Client: The target is a DUF5666 domain-containing protein from Methylobacteriaceae: MKPSILALALVLALPVAANAQGHSHKGPNGGELVDVAGGHAEFVDTPTEIALHLSDEDGKPVSAKGATGKATILSGGKTETVDLAPTGTKLAGALTKPLASGDKVVVSARTADGRKIQVRHVER

The starting minibinder is: DEAEAREILRHLYGILRRAQREHAGYAEGRPSEKYTEDDLEEIIAITQSIITLIIQDYEEKARRAAQ

This is the structural model for those sequences.
Amino acid sequence: MKPSILALALVLALPVAANAQGHSHKGPNGGELVDVAGGHAEFVDTPTEIALHLSDEDGKPVSAKGATGKATILSGGKTETVDLAPTGTKLAGALTKPLASGDKVVVSARTADGRKIQVRHVER
Amino acid sequence: DEAEAREILRHLYGILRRAQREHAGYAEGRPSEKYTEDDLEEIIAITQSIITLIIQDYEEKARRAAQ
């Protein structure tokens, strides 16, 4: 273990207060369901798609009409961005290749009524 | 590896500090020409989250290596 990475991380960690994404559950679409502002979101990926399914506080799916979103993927030291488009009750975008184990994903979305949603995921 | 992570973190920290400075400009009457205040809030939040994930990944690796 090299202390230099931890020292750099400590300096950069000063602005970090968002490590408390709530406990996740398996969602109805087989993905990771997490608490977000105003309800729940479920992150699902397939070899060809990233999706964020939206639901209310009772777990009922809600329309994604008018929502926007973006997934930022860090893989192998490089980042790429996937625009997410509303389709029914999810925001979805195409992957050019499957997520690899250890890939880090941050989804940032905004609902039609102005709620801001952020979901973090590490592919396993 | 560690060298790549250090470079990535340095780059992300630069983005974060610049975005925070530009965001603060709105309260000082110096709005960004390129980004809305909402854009800057999004950039800040995404950048902080990626930094968090990288740090957590290395903390987990350090824990495993110490077993």

Consultant: Every structure and binding outcome here is a prediction from modelling the two proteins together, not a measurement.

Client: I'm worried the binder substitution I54→V might wreck binding. Should I be?

Consultant: No, it is predicted to enhance it. On the binder's second helix, I54 rests against target L74, whereas the smaller valine meets target K104. Binder I50 now reaches L74, so trimming a methyl group may let the helix settle better against the target's strands. This variant becomes the parent, the design the next round builds on.

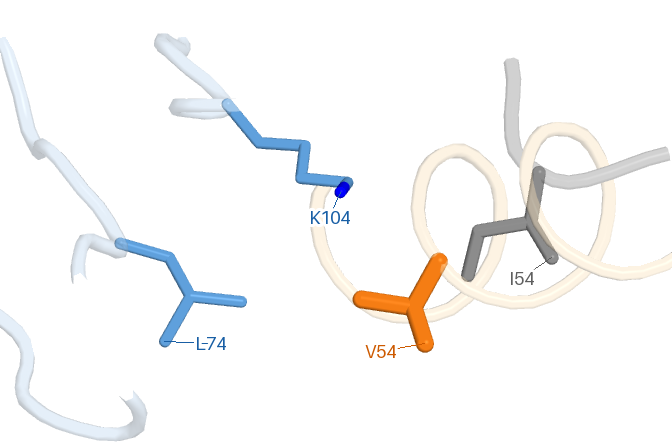
I54→V beside target L74 and K104, with the old side chain gray, the new one orange and target residues blue. Each close-up shows one of several predicted models, with close polar atoms joined by dashes; only those that persist from model to model count as bonds in the text.

Client: In what direction, if any, would S49→W/D57→Q move binding?

Consultant: Sharply downward, by prediction, so the parent stays. In the parent, S49 lies against target V106 and R120 and hydrogen-bonds to Q118, while D57 forms a salt bridge with target K104. The variant cannot be placed reliably. Tryptophan may be too bulky here, but this round doesn't separate the substitutions.

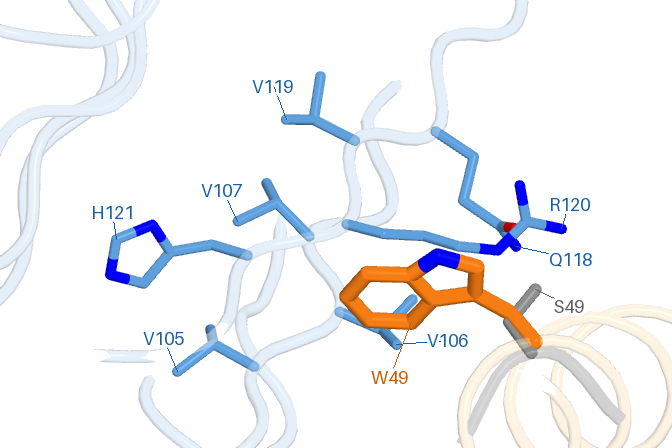
S49→W laid onto the parent's pose, near target V106, Q118 and R120.

Client: Tell me whether the E42→H/L53→N variant gains or loses affinity.

Consultant: It is predicted to lose a great deal, and is dropped. The parent's E42 hydrogen-bonds to target S108, and its L53 leans on target K104 and R120. No trustworthy arrangement emerges for the variant. Short, polar asparagine may cover the hydrocarbon stems of those basic residues poorly, though the histidine could also be responsible.

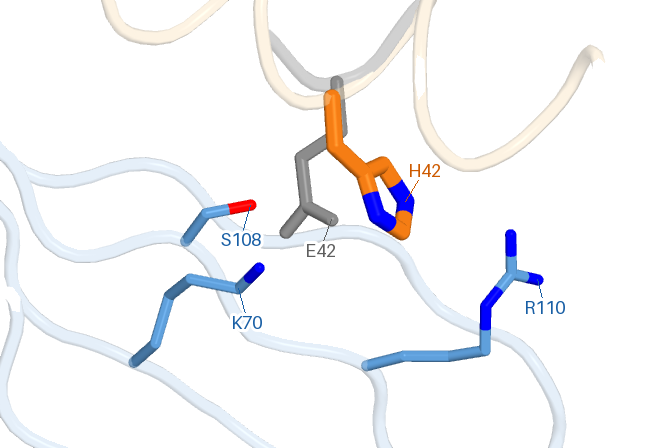
E42→H laid onto the parent's pose, near target K70, S108 and R110.

Client: Should I worry that L53→M might spoil binding?

Consultant: No, it seems to leave predicted binding alone. Methionine lies against target K104 and R120 just as leucine does, suggesting that either nonpolar side chain can cover their stems. The parent keeps leucine.

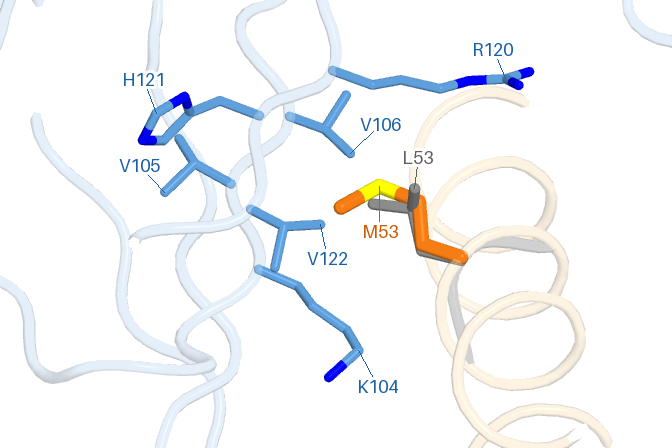
L53→M near target K104, R120 and H121, with the parent laid onto the new pose.

Client: Which way, if any, would D57→S move binding?

Consultant: Neither way; modelled binding stays put, as does the parent. Serine gives up the salt bridge to target K104 and only grazes that residue and V122. The charge pair therefore appears dispensable.

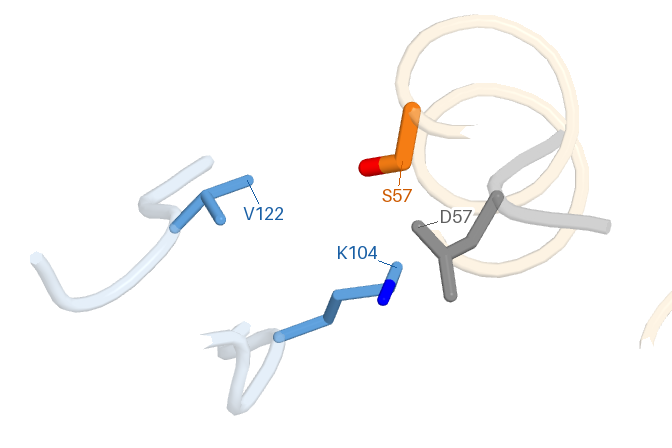
D57→S beside target K104 and V122.

Client: Does the I46→T variant gain or lose affinity?

Consultant: It gains predicted affinity and becomes the parent. On the second helix, I46 sits against target T72, V106 and S108. Threonine keeps the T72 and V106 contacts and hydrogen-bonds to S108, while binder E42 loses its own bond to that serine. A branched side chain bearing both a methyl and a hydroxyl plausibly suits this partly polar patch.

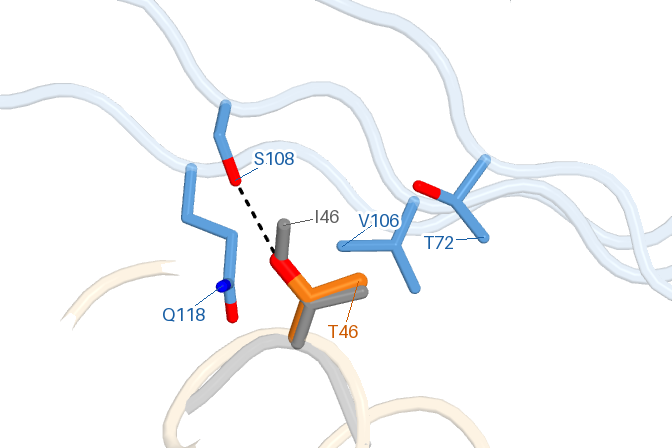
I46→T among target T72, V106, S108 and Q118.

Client: I'm concerned K34→E might harm binding. Should I be?

Consultant: No, binding is expected to stay about the same. This position lies in a binder loop, and neither side chain keeps hold of the target, which probably explains why reversing the charge matters so little. The parent is unchanged.

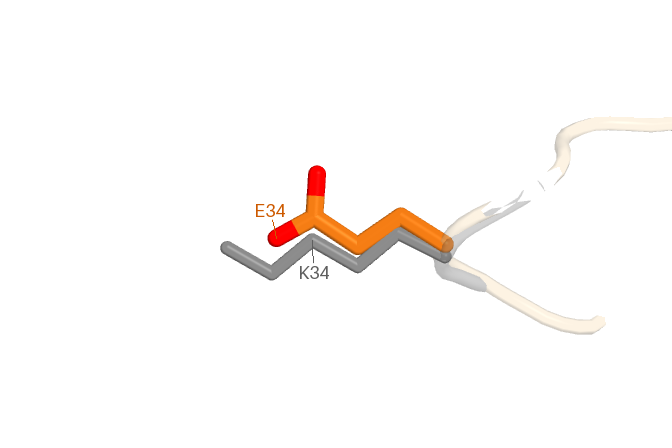
K34→E with the parent laid onto the new pose and no target residue close enough to draw.

Client: In what direction, if any, would I50→L/L53→M shift binding?

Consultant: Strongly upward in the predictions, and both substitutions carry forward. Binder I50 touches target T72, L74 and V106; leucine keeps L74 and V106 but trades T72 for K104. At binder position 53, methionine retains target K104 and R120 and exchanges V122 for H121. Since L53→M alone is neutral on an earlier parent, the gain may come from leucine's different branching, or from the two side chains fitting together around K104.

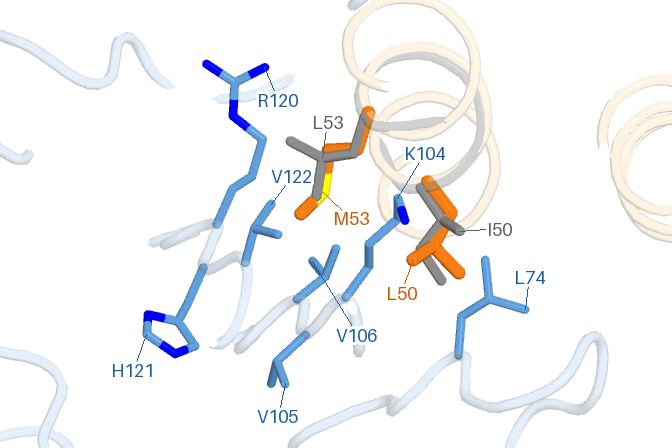
I50→L/L53→M near target L74, K104, V106, R120 and H121, with the parent laid onto the new pose.

Client: Tell me whether E7→R gains or loses affinity.

Consultant: Neither; computed affinity is essentially unchanged. This position on the binder's first helix has no lasting contact with the target as glutamate or arginine, so the charge has no evident partner. The parent stays.

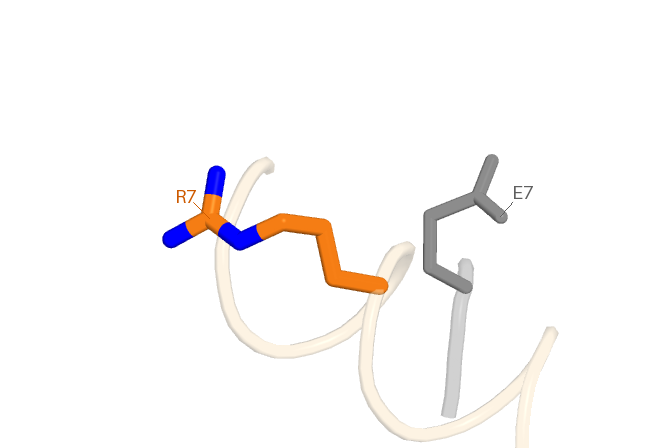
E7→R, with no target residue close enough to draw.

Client: Is there reason to fear that Q48→H wrecks binding?

Consultant: No, predicted binding holds level. On the second helix, Q48 brushes target L14 and P15, and histidine settles more firmly against L14. That closer contact with the target's N-terminal stretch brings no apparent benefit, so the parent keeps glutamine.

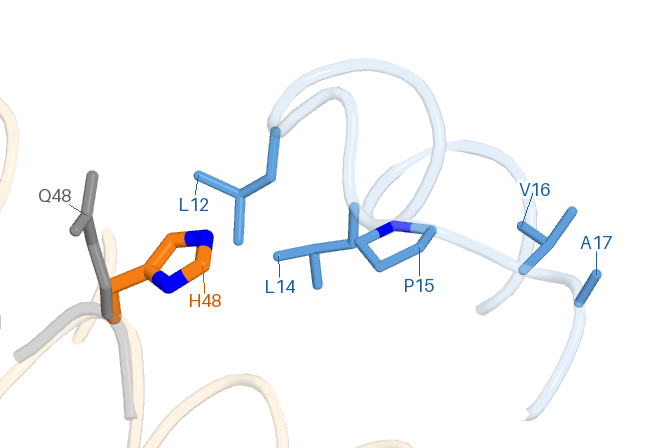
Q48→H near target L12, L14, P15 and V16.

Client: Where, if anywhere, would R6→N move binding?

Consultant: Nowhere much, by prediction, and the parent stands. Binder R6 skims target S4, I5 and L8. Asparagine hydrogen-bonds to S4 and to the backbone of target I5 and L6. Elsewhere, binder Y58 picks up target L6, while binder Y13 leaves target L12. These changes may cancel, or this stretch may simply contribute little.

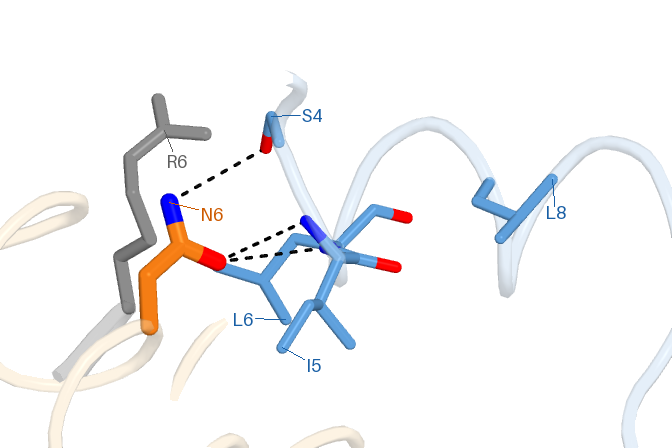
R6→N beside target S4, I5, L6 and L8.

Client: Does the S49→D/M53→Q variant gain or lose affinity?

Consultant: It suffers a large predicted loss and is set aside. The parent's S49 contacts target V106, Q118 and R120, and its M53 lies along target K104, R120 and H121. The variant has no dependable bound structure. Aspartate may hold a charge too close to V106, or glutamine may be too polar to replace methionine; this round cannot tell which.

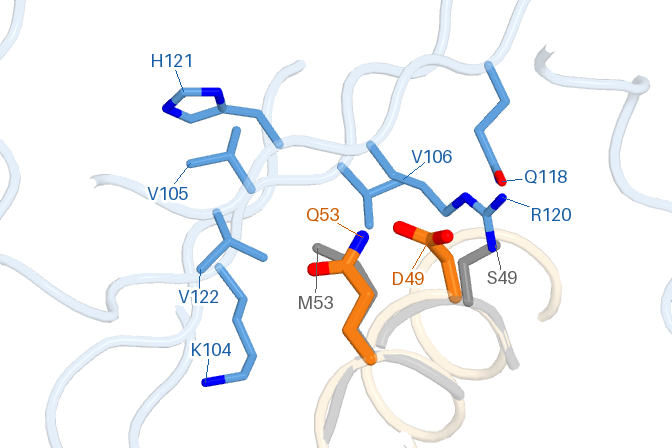
S49→D/M53→Q laid onto the parent's pose, near target K104, V106, Q118, R120 and H121.

Client: I'm worried T52→I/V54→I might damage binding. Should I be?

Consultant: Yes, binding is predicted to worsen, so neither is kept. Binder T52 lightly touches target V16 and R120, whereas isoleucine there meets target L14. At binder position 54, isoleucine adds target L74 to the K104 contact. The added contacts don't explain the decline. It agrees with the first round's preference for valine at 54, though T52→I may contribute too.

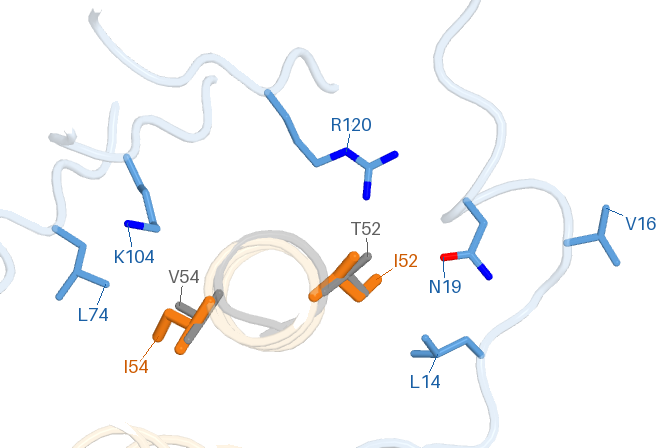
T52→I/V54→I near target L14, V16, L74, K104 and R120.

Client: In what direction, if any, would E2→S/I8→A move binding?

Consultant: Upward, by prediction, making this the parent. Both sit on the first helix. E2 grazes target S4 and I5, while serine makes no sustained contact. I8 rests on target L74 and G77, and alanine keeps only L74. Binder H11 now lies against target G77 and K78 and hydrogen-bonds to the backbone of T79.

There are losses too: binder Y13 leaves target L12, binder E41 loses its salt bridge to target K116, and binder S49 no longer nestles against target R120. The smaller alanine may let the helix bring H11 into reach, but neither substitution is tested alone.

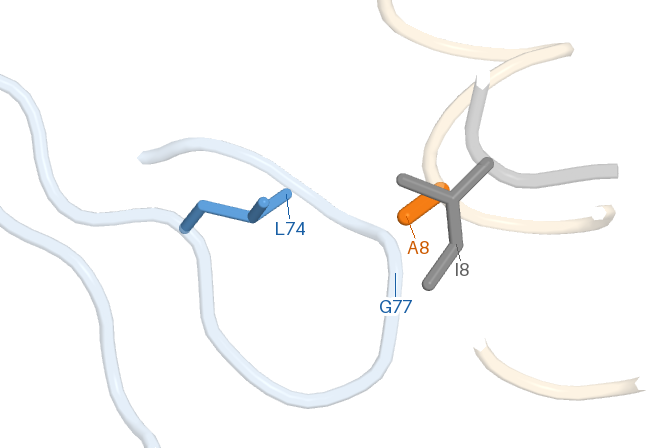
I8→A beside target L74 and G77.

Client: Tell me whether A45→S/S49→A gains or loses affinity.

Consultant: Neither; predicted affinity is about the same, and the parent remains. Binder A45 only brushes target Q118, and serine there hydrogen-bonds to it. Meanwhile, alanine at 49 gives up hydrogen bonds to target Q118 and R120 for nonpolar contact with V106 and R120. The new bond may compensate, or the hydroxyl at 49 may matter little.

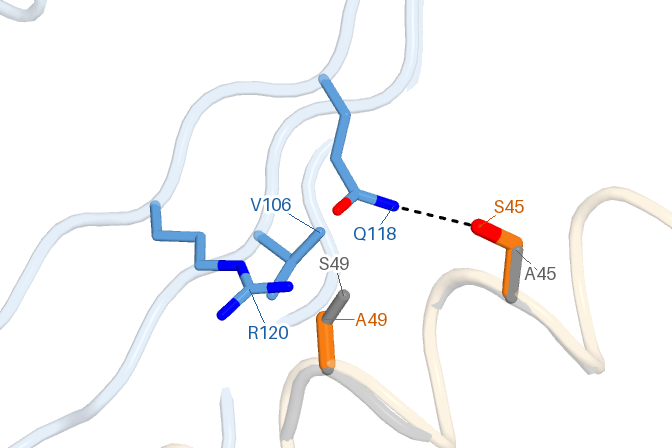
A45→S/S49→A beside target V106, Q118 and R120.

Client: Should I worry that S49→E might ruin binding?

Consultant: No, it is expected to leave binding alone, and the parent keeps serine. Glutamate replaces the hydrogen bonds to target Q118 and R120 with a salt bridge to R120, while lying against that residue and V106. It looks like an even trade, so negative charge at 49 is unlikely by itself to explain the S49→D/M53→Q result.

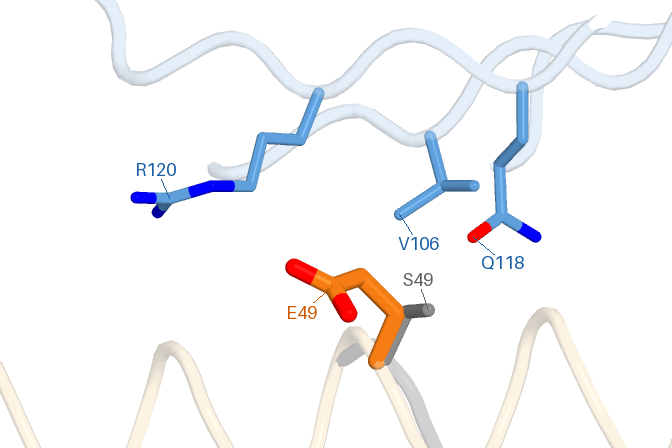
S49→E beside target V106, Q118 and R120.

Client: Which design comes out best overall?

Consultant: The one carrying E2→S/I8→A/I46→T/I50→L/L53→M/I54→V. It is predicted to bind far better than the start, with a confidently modelled interface.

Its sequence is: DSAEAREALRHLYGILRRAQREHAGYAEGRPSEKYTEDDLEEIIATTQSLITMVIQDYEEKARRAAQ

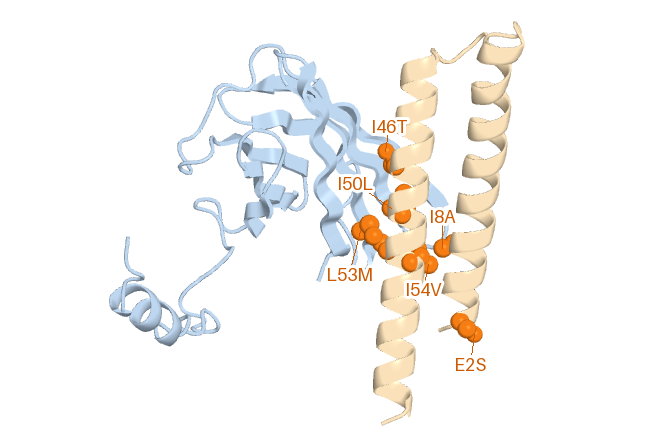
The whole final complex, with the target pale blue, the binder pale orange and side chains that differ from the start as orange spheres.

Client: So what does this target want from a binder?

Consultant: The predictions favor a helix laid across the target's strands, with nonpolar side chains covering V106 and the stems of K104 and R120. On the binder, that means leucine at 50 together with methionine at 53, and compact valine at 54. Threonine is preferred to isoleucine at 46, beside target T72 and V106. Binder position 49, facing target Q118 and R120, accepts serine or glutamate, or alanine when paired with serine at 45.

On the first helix, the favored design has alanine at 8, introduced alongside serine at 2. Binder A8 and L12 cover target L74, and binder H11 meets target G77 through T79, hydrogen-bonding to T79. Acidic binder residues complete the interface: D38 pairs with target R110 and K116, E42 with target K70, and D57 with target K104, although serine serves about as well at 57.

The predictions argue strongly against S49→W/D57→Q, E42→H/L53→N and S49→D/M53→Q, and plainly against T52→I/V54→I. Great bulk at 49 and polar amides at 53 are therefore sensible to avoid, though that is inferred from paired substitutions. Reversing charges away from the interface or adding contacts to the target's N-terminal stretch offers no predicted gain.